# Mutating a nanobody against a DUF3592 protein

The target, a DUF3592 domain-containing protein from Enterobacteriaceae: MALISWIMLKLSWLIPLAGLSFAGYVAFLTHKSNKRDANIKENGVDVEATIMEVVPDKYQRVNNKIVSVVTVKYICSGQTITSKRGIRVYVTDKDKIQMGELLRIRVNPDRPADFYYLDHENC

The starting nanobody: EVQLVESGGGLVQPGGSLRLSCAASGYTEGIDLMGWYRQAPGKGREFVAAINDGGITRYADSVKGRFTISRDNSKNTVYLQMNSLRAEDTAVYYCAATVFSYNIVKYWGQGTQVTVSS

The two are predicted to dock like this:
């Protein structure tokens, strides 16, 4: 009986600790992405990219929004670049995020595979 | 320069089938995306289907399950198998190709008429 109570007491802390660890990890990833985006915003070059593939995230569903990984192809400084990044769009804008459609992006001229969506929420 | 030539259009009964072909010729290196659009009388051109060089396909909702796009990379030819045709599918069907080089250029074919009528 005492061993079971001790185990349950230890387990009652595991859930909060796992939650804090996950929250810290998410905060770190968000900060890293925001810093990259800030640099592209100030120093980037605007181009149009063609969507080559859209892979929806089947397990991320947020009120009237779809999270997808979009593979885009574009030309920067005479080079053809293929790159991918997460995008979050309203379901009503789904037709804009399909293969063959165009996206406005901003590209880091020093790292042309790094880009930022101009008209949509970046992930 | 790329030239696109469509073929396979015609008159067919409702519920019938047609297979469209689009052959690309000229400078065909860098064709990464090929597809089909259609334009019914008095309407704008609408997307039908597309396929990239990796075989990934996209279909308009109105044709899913009835139309199949495929590509023969050795011949730079794209096909559109159209099954269970309806009167609403009547249109001029255009082939399109997107070429990536130092410019991004989209080429169009001349169009082929598809008529679904009893």
């Amino acid at each position: 009986m005492a061993l079971i109570s001790w185990i349950m007491l230890k387990l009652s802390w595991l859930i909060p600790l796992a939650g804090l660890s996950f929250a810290g990890y998410v905060a770190f990833l968000t900060h890293k992405s925001n810093k990259r985006d800030a640099n592209i915003k100030e120093n980037g070059v605007d181009v149009e990219a063609t969507i080559m593939e859209v892979v929806p995230d089947k397990y991320q569903r947020v009120n009237n929004k779809i999270v997808s990984v979009v593979t885009v192809k574009y030309i920067c400084s005479g080079q053809t670049i293929t790159s991918k990044r997460g995008i979050r769009v309203y379901v009503t804008d789904k037709d804009k995020i399909q293969m063959g459609e165009l996206l406005r992006i901003r590209v880091n001229p020093d790292r042309p595979a790094d880009f930022y969506y101009l008209d949509h929420e970046n992930c | 320069e790329v030239q696109l030539v469509e073929s396979g259009g015609g008159l067919v009964q409702p519920g019938g089938s047609l297979r469209l072909s689009c052959a690309a010729s000229g400078y065909t290196e860098g064709i990464d995306l090929m597809g089909w659009y259609r334009q019914a009388p008095g309407k704008g051109r609408e997307f039908v289907a597309a396929i990239n060089d990796g075989g990934i396909t996209r279909y308009a909702d109105s044709v899913k399950g009835r139309f199949t796009i495929s590509r023969d990379n050795s011949k730079n030819t794209v096909y559109l198998q159209m099954n269970s045709l309806r009167a609403e599918d009547t249109a001029v069907y255009y082939c399109a190709a997107t070429v990536f080089s130092y410019n991004i250029v989209k080429y169009w074919g001349q169009g082929t008429q598809v008529t679904v009528s009893s």

The site lay mainly on the target's strands and a loop at I97–M99. In the starting design, the binder's L33, N52, I56 and R58 gathered around target M99, while D32, F100 and I104 met a patch formed by target T50, M52, K73 and I75. Numbering is sequential along each chain, without an antibody scheme. All structures and effects on binding were computed, with a structure prediction model judging each interface, and none was measured.

## Trial 1: I104→H

The CDR3 mutation I104→H was predicted to be deleterious. Isoleucine had rested against target I75, whereas the histidine variant could not be placed confidently. A polar ring was probably a poor partner for that aliphatic side chain.

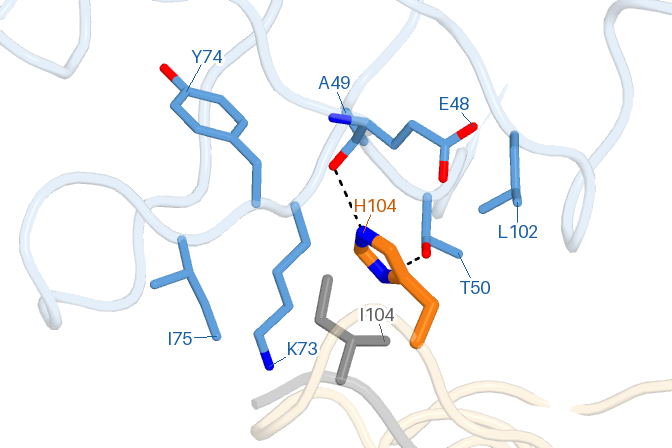
Binder I104→H near target T50, Y74 and I75, with the old side chain gray, the new one orange and target residues blue. These views use one predicted model apiece and draw its polar contacts as dashes; the text follows the consensus of the predictions, so the two can differ.

## Trial 2: A50→D

With A50→D in CDR2, the modelled interface deteriorated sharply. Alanine had only grazed target M99, and aspartate left no reliable pose. There may have been little room for a larger group, especially a charged one, beside the methionine.

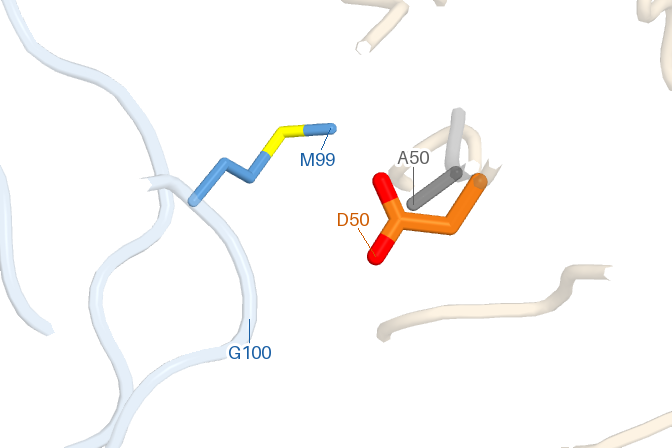
Binder A50→D with target M99 and G100.

## Trial 3: R58→H and F100→Y

Together, R58→H in CDR2 and F100→Y in CDR3 came out behind in the prediction. Arginine had touched target Q98 and M99, hydrogen-bonded to the M99 backbone and formed a salt bridge with E101. Phenylalanine had lain against target T50, M52 and K73. The variant's pose was uncertain, and neither mutation could be blamed individually.

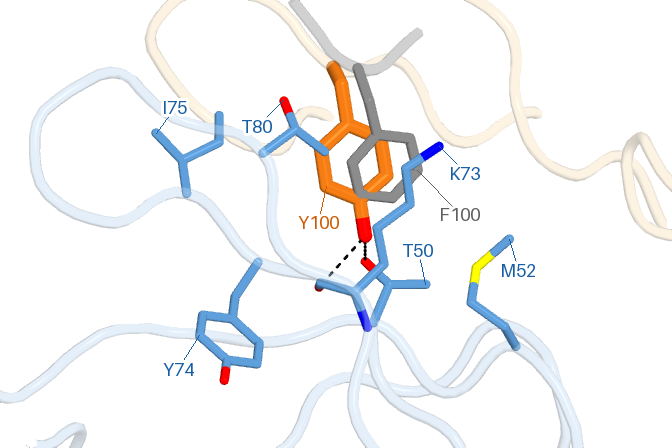
Binder F100→Y with target T50, M52, K73 and I75.

## Trial 4: L33→G and N52→M

Combining L33→G in CDR1 with N52→M in CDR2 was predicted to impair binding severely. Both original residues had touched target M99, and the asparagine had also hydrogen-bonded to the backbone of target M52. No dependable pose emerged. Removing the leucine side chain or the asparagine amide could each have been costly.

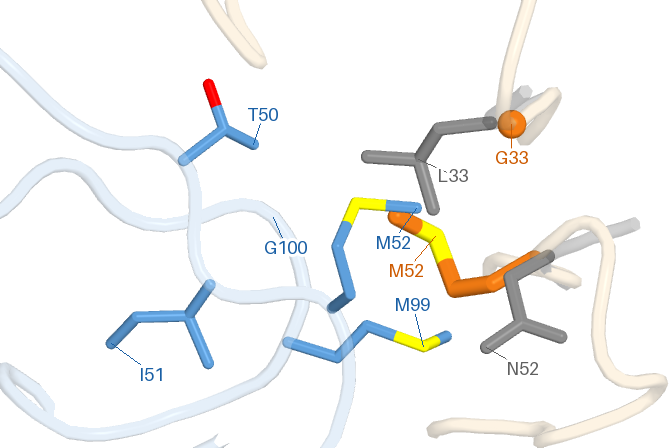
Binder L33→G and N52→M, laid onto the earlier design's pose, with target M52 and M99.

## Trial 5: I56→A

I56→A in CDR2 was predicted to be beneficial and became the running best. Isoleucine had contacted target E53 and M99; alanine kept only E53, and binder F100 also lost target M52. These losses did not explain the gain, though a smaller side chain may have eased crowding.

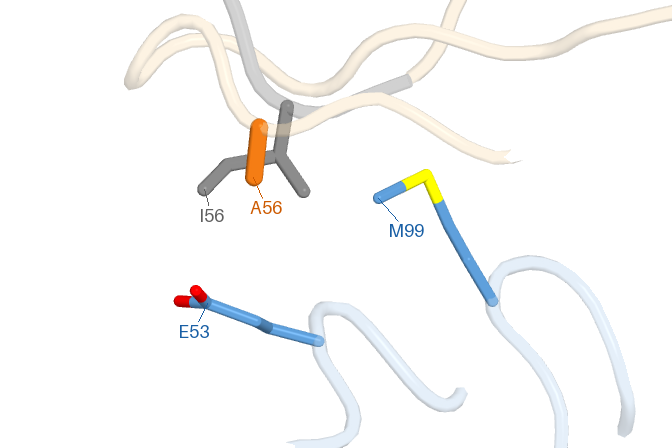
Binder I56→A with target E53 and M99.

## Trial 6: L33→F

The CDR1 mutation L33→F came out far behind in the prediction. In the running best, leucine had nestled against target M52 and M99, but phenylalanine gave no trustworthy pose. Its rigid ring presumably fitted the two methionines poorly.

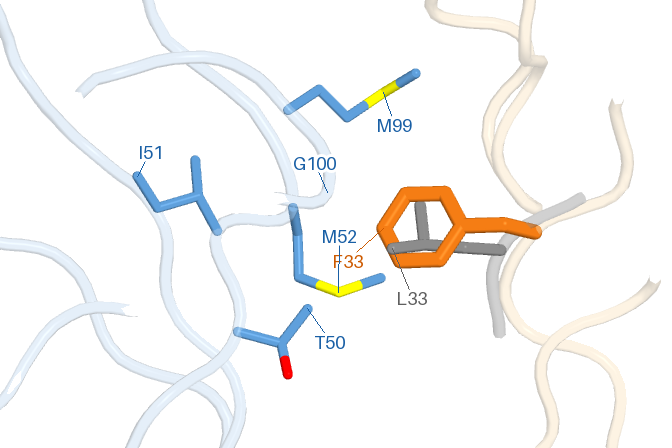
Binder L33→F with target M52, M99 and G100.

## Trial 7: F100→M and Y102→W

The modelled interface deteriorated markedly with F100→M and Y102→W, both in CDR3. Phenylalanine had contacted target T50, K73 and T80, while tyrosine had just brushed I75. With the variant's placement in doubt, the effects of losing one ring and enlarging another could not be separated.

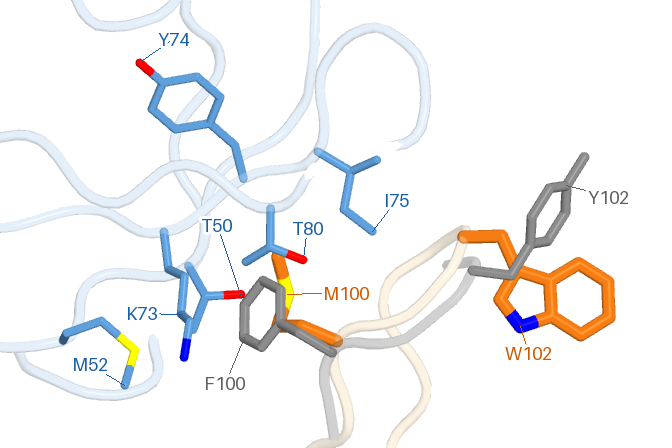
Binder F100→M and Y102→W with target T50, K73, I75 and T80.

## Trial 8: R58→E

Reversing a CDR2 charge with R58→E improved the modelled interface, and the mutation joined A56 in the running best. Glutamate kept the contacts with target Q98 and M99 and the hydrogen bond to the M99 backbone, but gave up the salt bridge with E101.

Elsewhere, binder F47 reached target Q98 and binder D61 formed a salt bridge with target K94, bringing the framework into play. Binder F100 exchanged target T80 for M52, and binder D32 lost its packing against K73 while keeping their salt bridge. The benefit may therefore have come from a small shift of the whole nanobody.

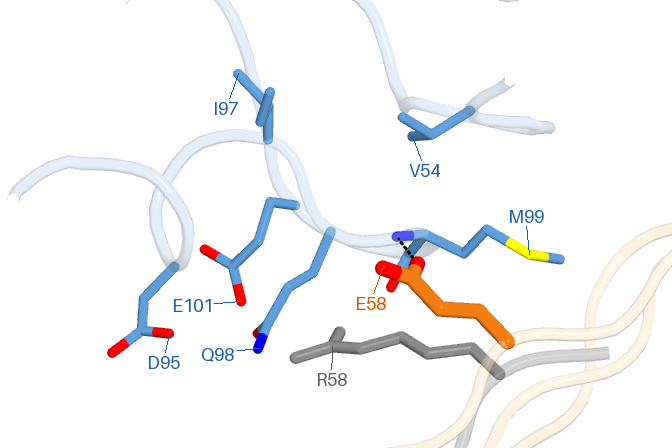
Binder R58→E with target Q98, M99 and E101.

## Trial 9: A50→Q

A50→Q in CDR2 was predicted to be strongly deleterious. Alanine had by now settled against target M99, and glutamine abolished the confident pose. Since aspartate had done likewise, charge alone seemed an unlikely cause; size or polarity would account for both.

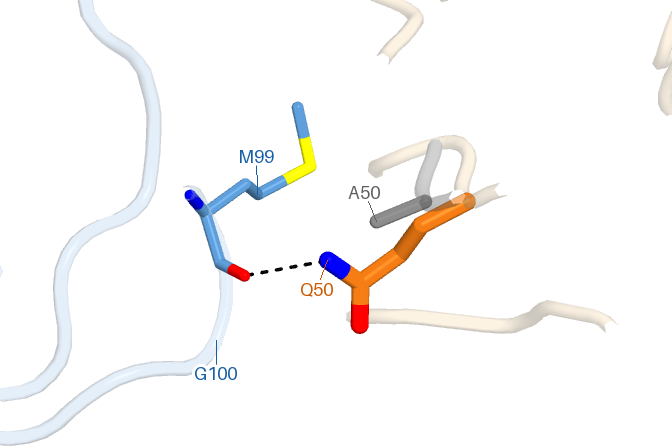
Binder A50→Q with target M99 and G100.

## Trial 10: N52→E

The CDR2 variant N52→E was predicted to bind much more weakly. Asparagine had touched target M99 and hydrogen-bonded to the target M52 backbone, whereas glutamate yielded no credible pose. Like the methionine of trial 4, it is longer and lacks a side-chain hydrogen-bond donor, which may have mattered against an exposed strand.

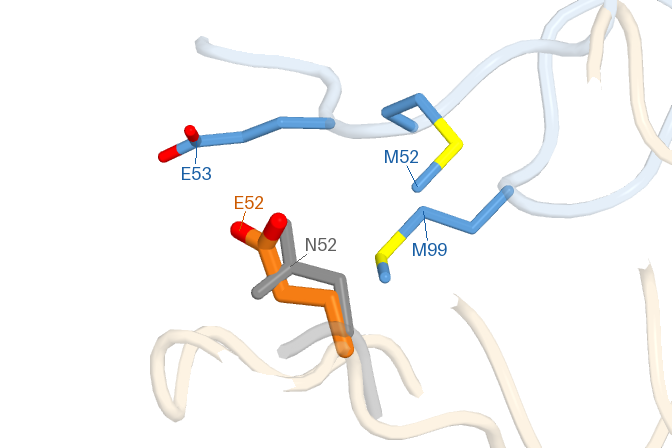
Binder N52→E, laid onto the earlier design's pose, with target M52, E53 and M99.

## Trial 11: I104→L

I104→L in CDR3 came out behind in the prediction. Leucine left target I75 for T50 and L102. Meanwhile binder F100 traded target M52 for Y74 and I75, and binder D32 packed against K73 again. Taken with the histidine result, this suggested that isoleucine's shape mattered as well as its hydrophobicity.

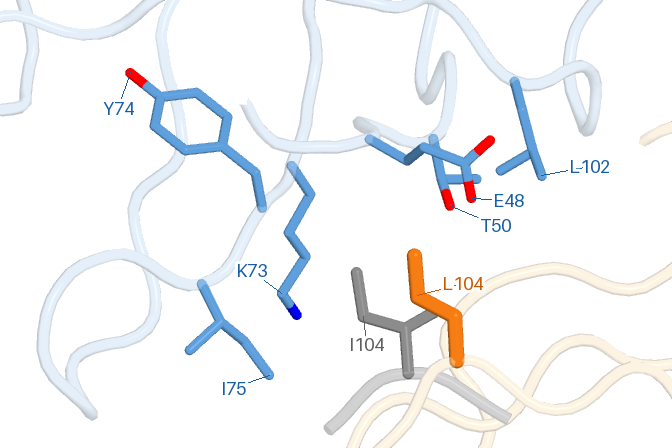
Binder I104→L with target T50, I75 and L102.

## Trial 12: T98→P

T98→P in CDR3 was predicted to impair binding greatly. Threonine had made only glancing contact with target T50, yet the proline variant could not be positioned reliably. Proline restricts the backbone and removes its amide hydrogen, so it may have distorted the base of the loop.

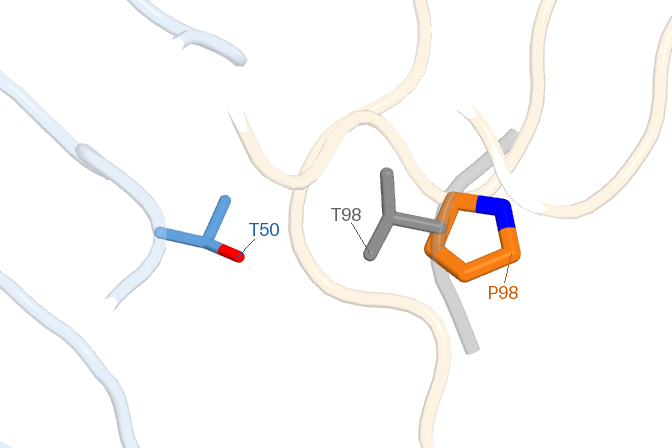
Binder T98→P, laid onto the earlier design's pose, with target T50.

## Trial 13: L33→F

L33→F, now in the design carrying E58, made the modelled interface deteriorate steeply. Leucine had leaned on target M52 in this background, and phenylalanine again left the pose unresolved, consistent with a ring being too bulky here.

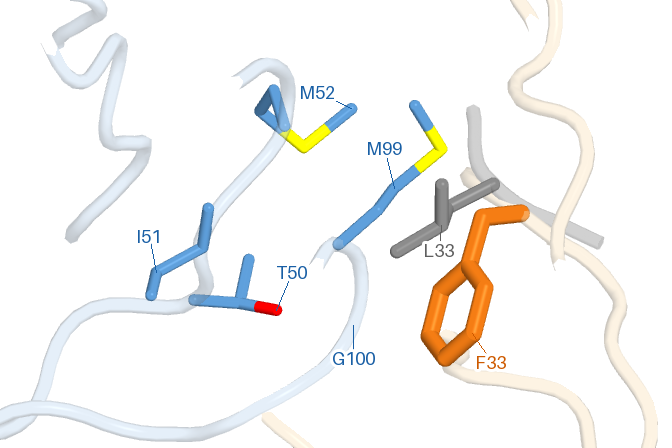
Binder L33→F with target I51, M52 and M99.

## Trial 14: D32→F and F100→L

The pair D32→F in CDR1 and F100→L in CDR3 was predicted to improve binding, and both were carried into the running best. Aspartate's salt bridge with target K73 disappeared, and the new F32 covered target T50, M52 and K73, the very residues F100 had touched. L100 moved to target I75 and T80, and binder I104 gained K73.

In effect, CDR1 took over the aromatic role, and the two loops together spread nonpolar contact over more of the sheet. That plausibly outweighed the lost salt bridge, although neither mutation was tested alone.

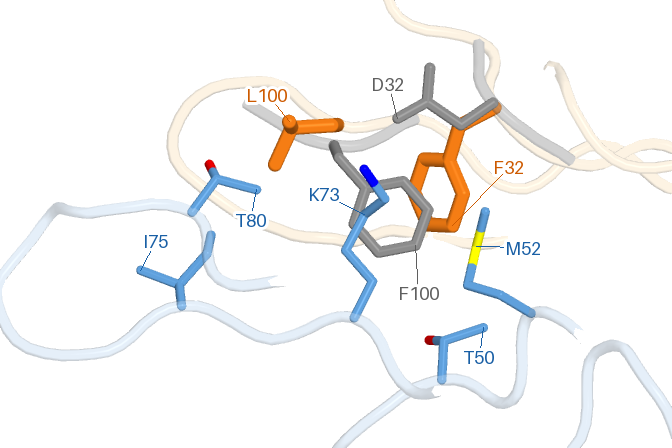
Binder D32→F and F100→L with target T50, M52, K73, I75 and T80.

## Trial 15: T57→L and E58→R

In CDR2, T57→L with the reversion E58→R came out well behind in the prediction. Threonine had scarcely reached target M99, while glutamate had contacted Q98 and M99 and hydrogen-bonded to the M99 backbone. No convincing pose remained. Trial 8 had favored glutamate, but earlier designs had docked with arginine, so the leucine may have contributed.

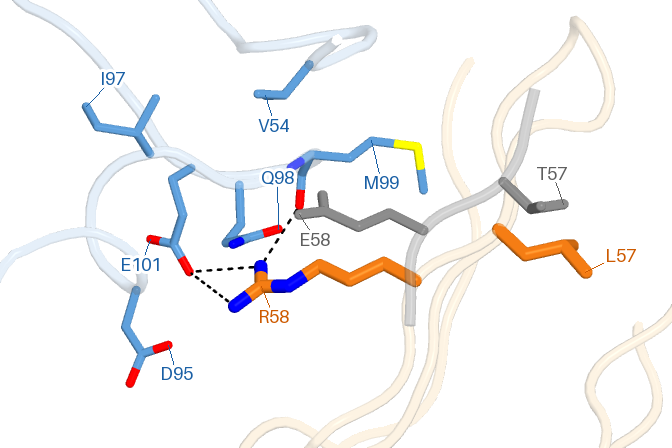
Binder T57→L and E58→R with target Q98, M99 and E101.

## Trial 16: L33→F

Alongside F32 and L100, L33→F was predicted to be highly deleterious. Leucine had sat against target M99, and phenylalanine once more gave no secure placement. The rearranged contacts nearby had apparently made no room for the ring.

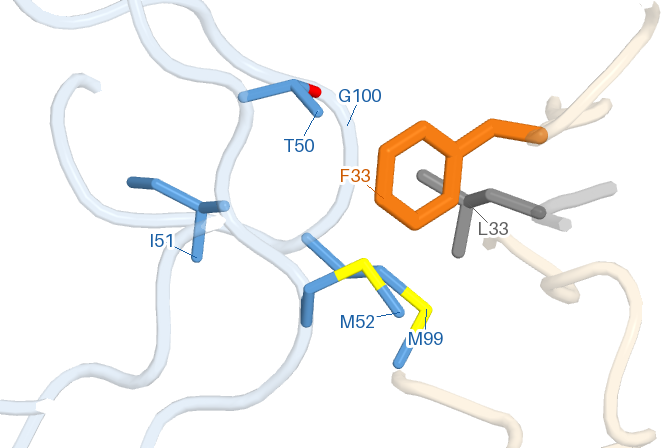
Binder L33→F with target T50, M52 and M99.

## Trial 17: L33→I

The L33→I variant was predicted to bind far more weakly. Isoleucine kept leucine's contact with target M99 and added M52 and G100. Binder Y37 gained a hydrogen bond to target E101, and binder T98 and I104 reached T50, while binder A56 lost E53. These mostly added contacts did not explain the drop. Since phenylalanine had also fared badly, the position seemed to need leucine's particular shape.

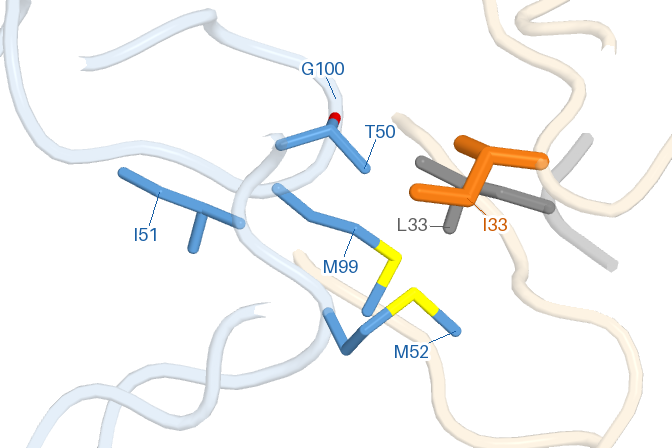
Binder L33→I with target M52, M99 and G100.

## Trial 18: L33→I and A56→I

Pairing L33→I with the reversion A56→I was predicted to impair binding substantially. I33 again added target M52 and G100, and I56 added M99 to alanine's contact with E53. Binder Y37 hydrogen-bonded to target E101, binder T98 reached T50, and binder D53 formed a salt bridge with K73, which I104 no longer touched. Again the contacts offered little explanation, but L33→I alone had been enough for a large decline.

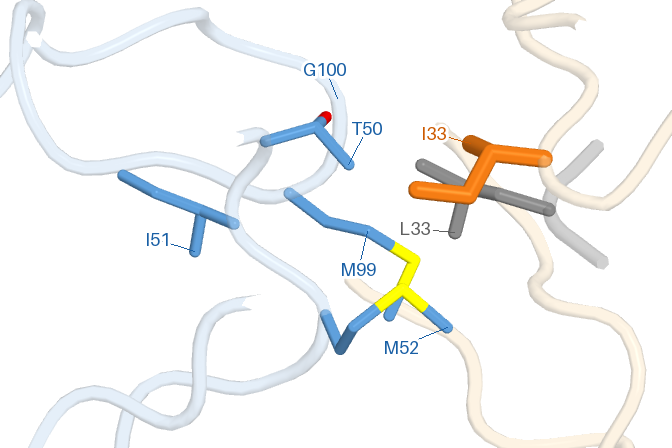
Binder L33→I with target I51, M52, M99 and G100.

## The final design

The best design overall came from trial 14 and carried D32→F, I56→A, R58→E and F100→L. It came out far ahead of the start in the prediction, although its modelled interface was only moderately confident.

Its sequence: EVQLVESGGGLVQPGGSLRLSCAASGYTEGIFLMGWYRQAPGKGREFVAAINDGGATEYADSVKGRFTISRDNSKNTVYLQMNSLRAEDTAVYYCAATVLSYNIVKYWGQGTQVTVSS

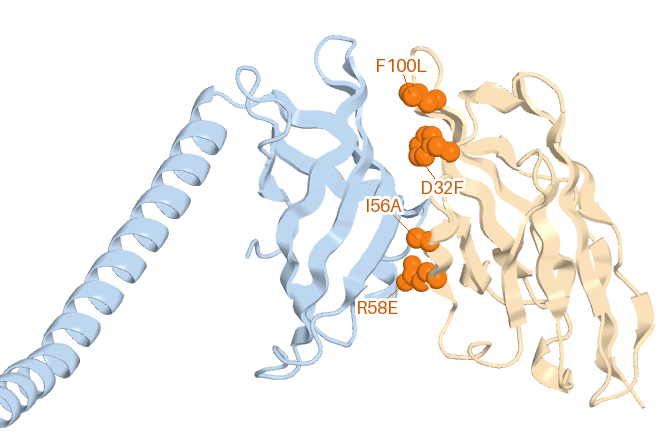
The final complex, with the target pale blue, the binder pale orange and side chains that differ from the start as orange spheres.

## What the target wants

Around target M99, the predictions favored a close fit of modest side chains: leucine at binder position 33, alanine at 50 and 56, and asparagine at 52, hydrogen-bonded to the target M52 backbone. Glutamate was preferred at binder 58, against target Q98 and M99. In the final model, binder F47 also met target Q98, binder D61 paired with K94, and binder K106 hydrogen-bonded to the G100 backbone.

On the sheet, the predictions favored nonpolar cover: phenylalanine at binder 32 over target T50, M52 and K73, combined with leucine at 100 on I75 and T80, and isoleucine at 104 against K73, Y74 and I75.

They argued against phenylalanine or isoleucine at binder 33, larger polar residues at 50, glutamate at 52, proline at 98, and histidine or leucine at 104. Extra contacts and salt bridges were no guarantee of a better predicted interface.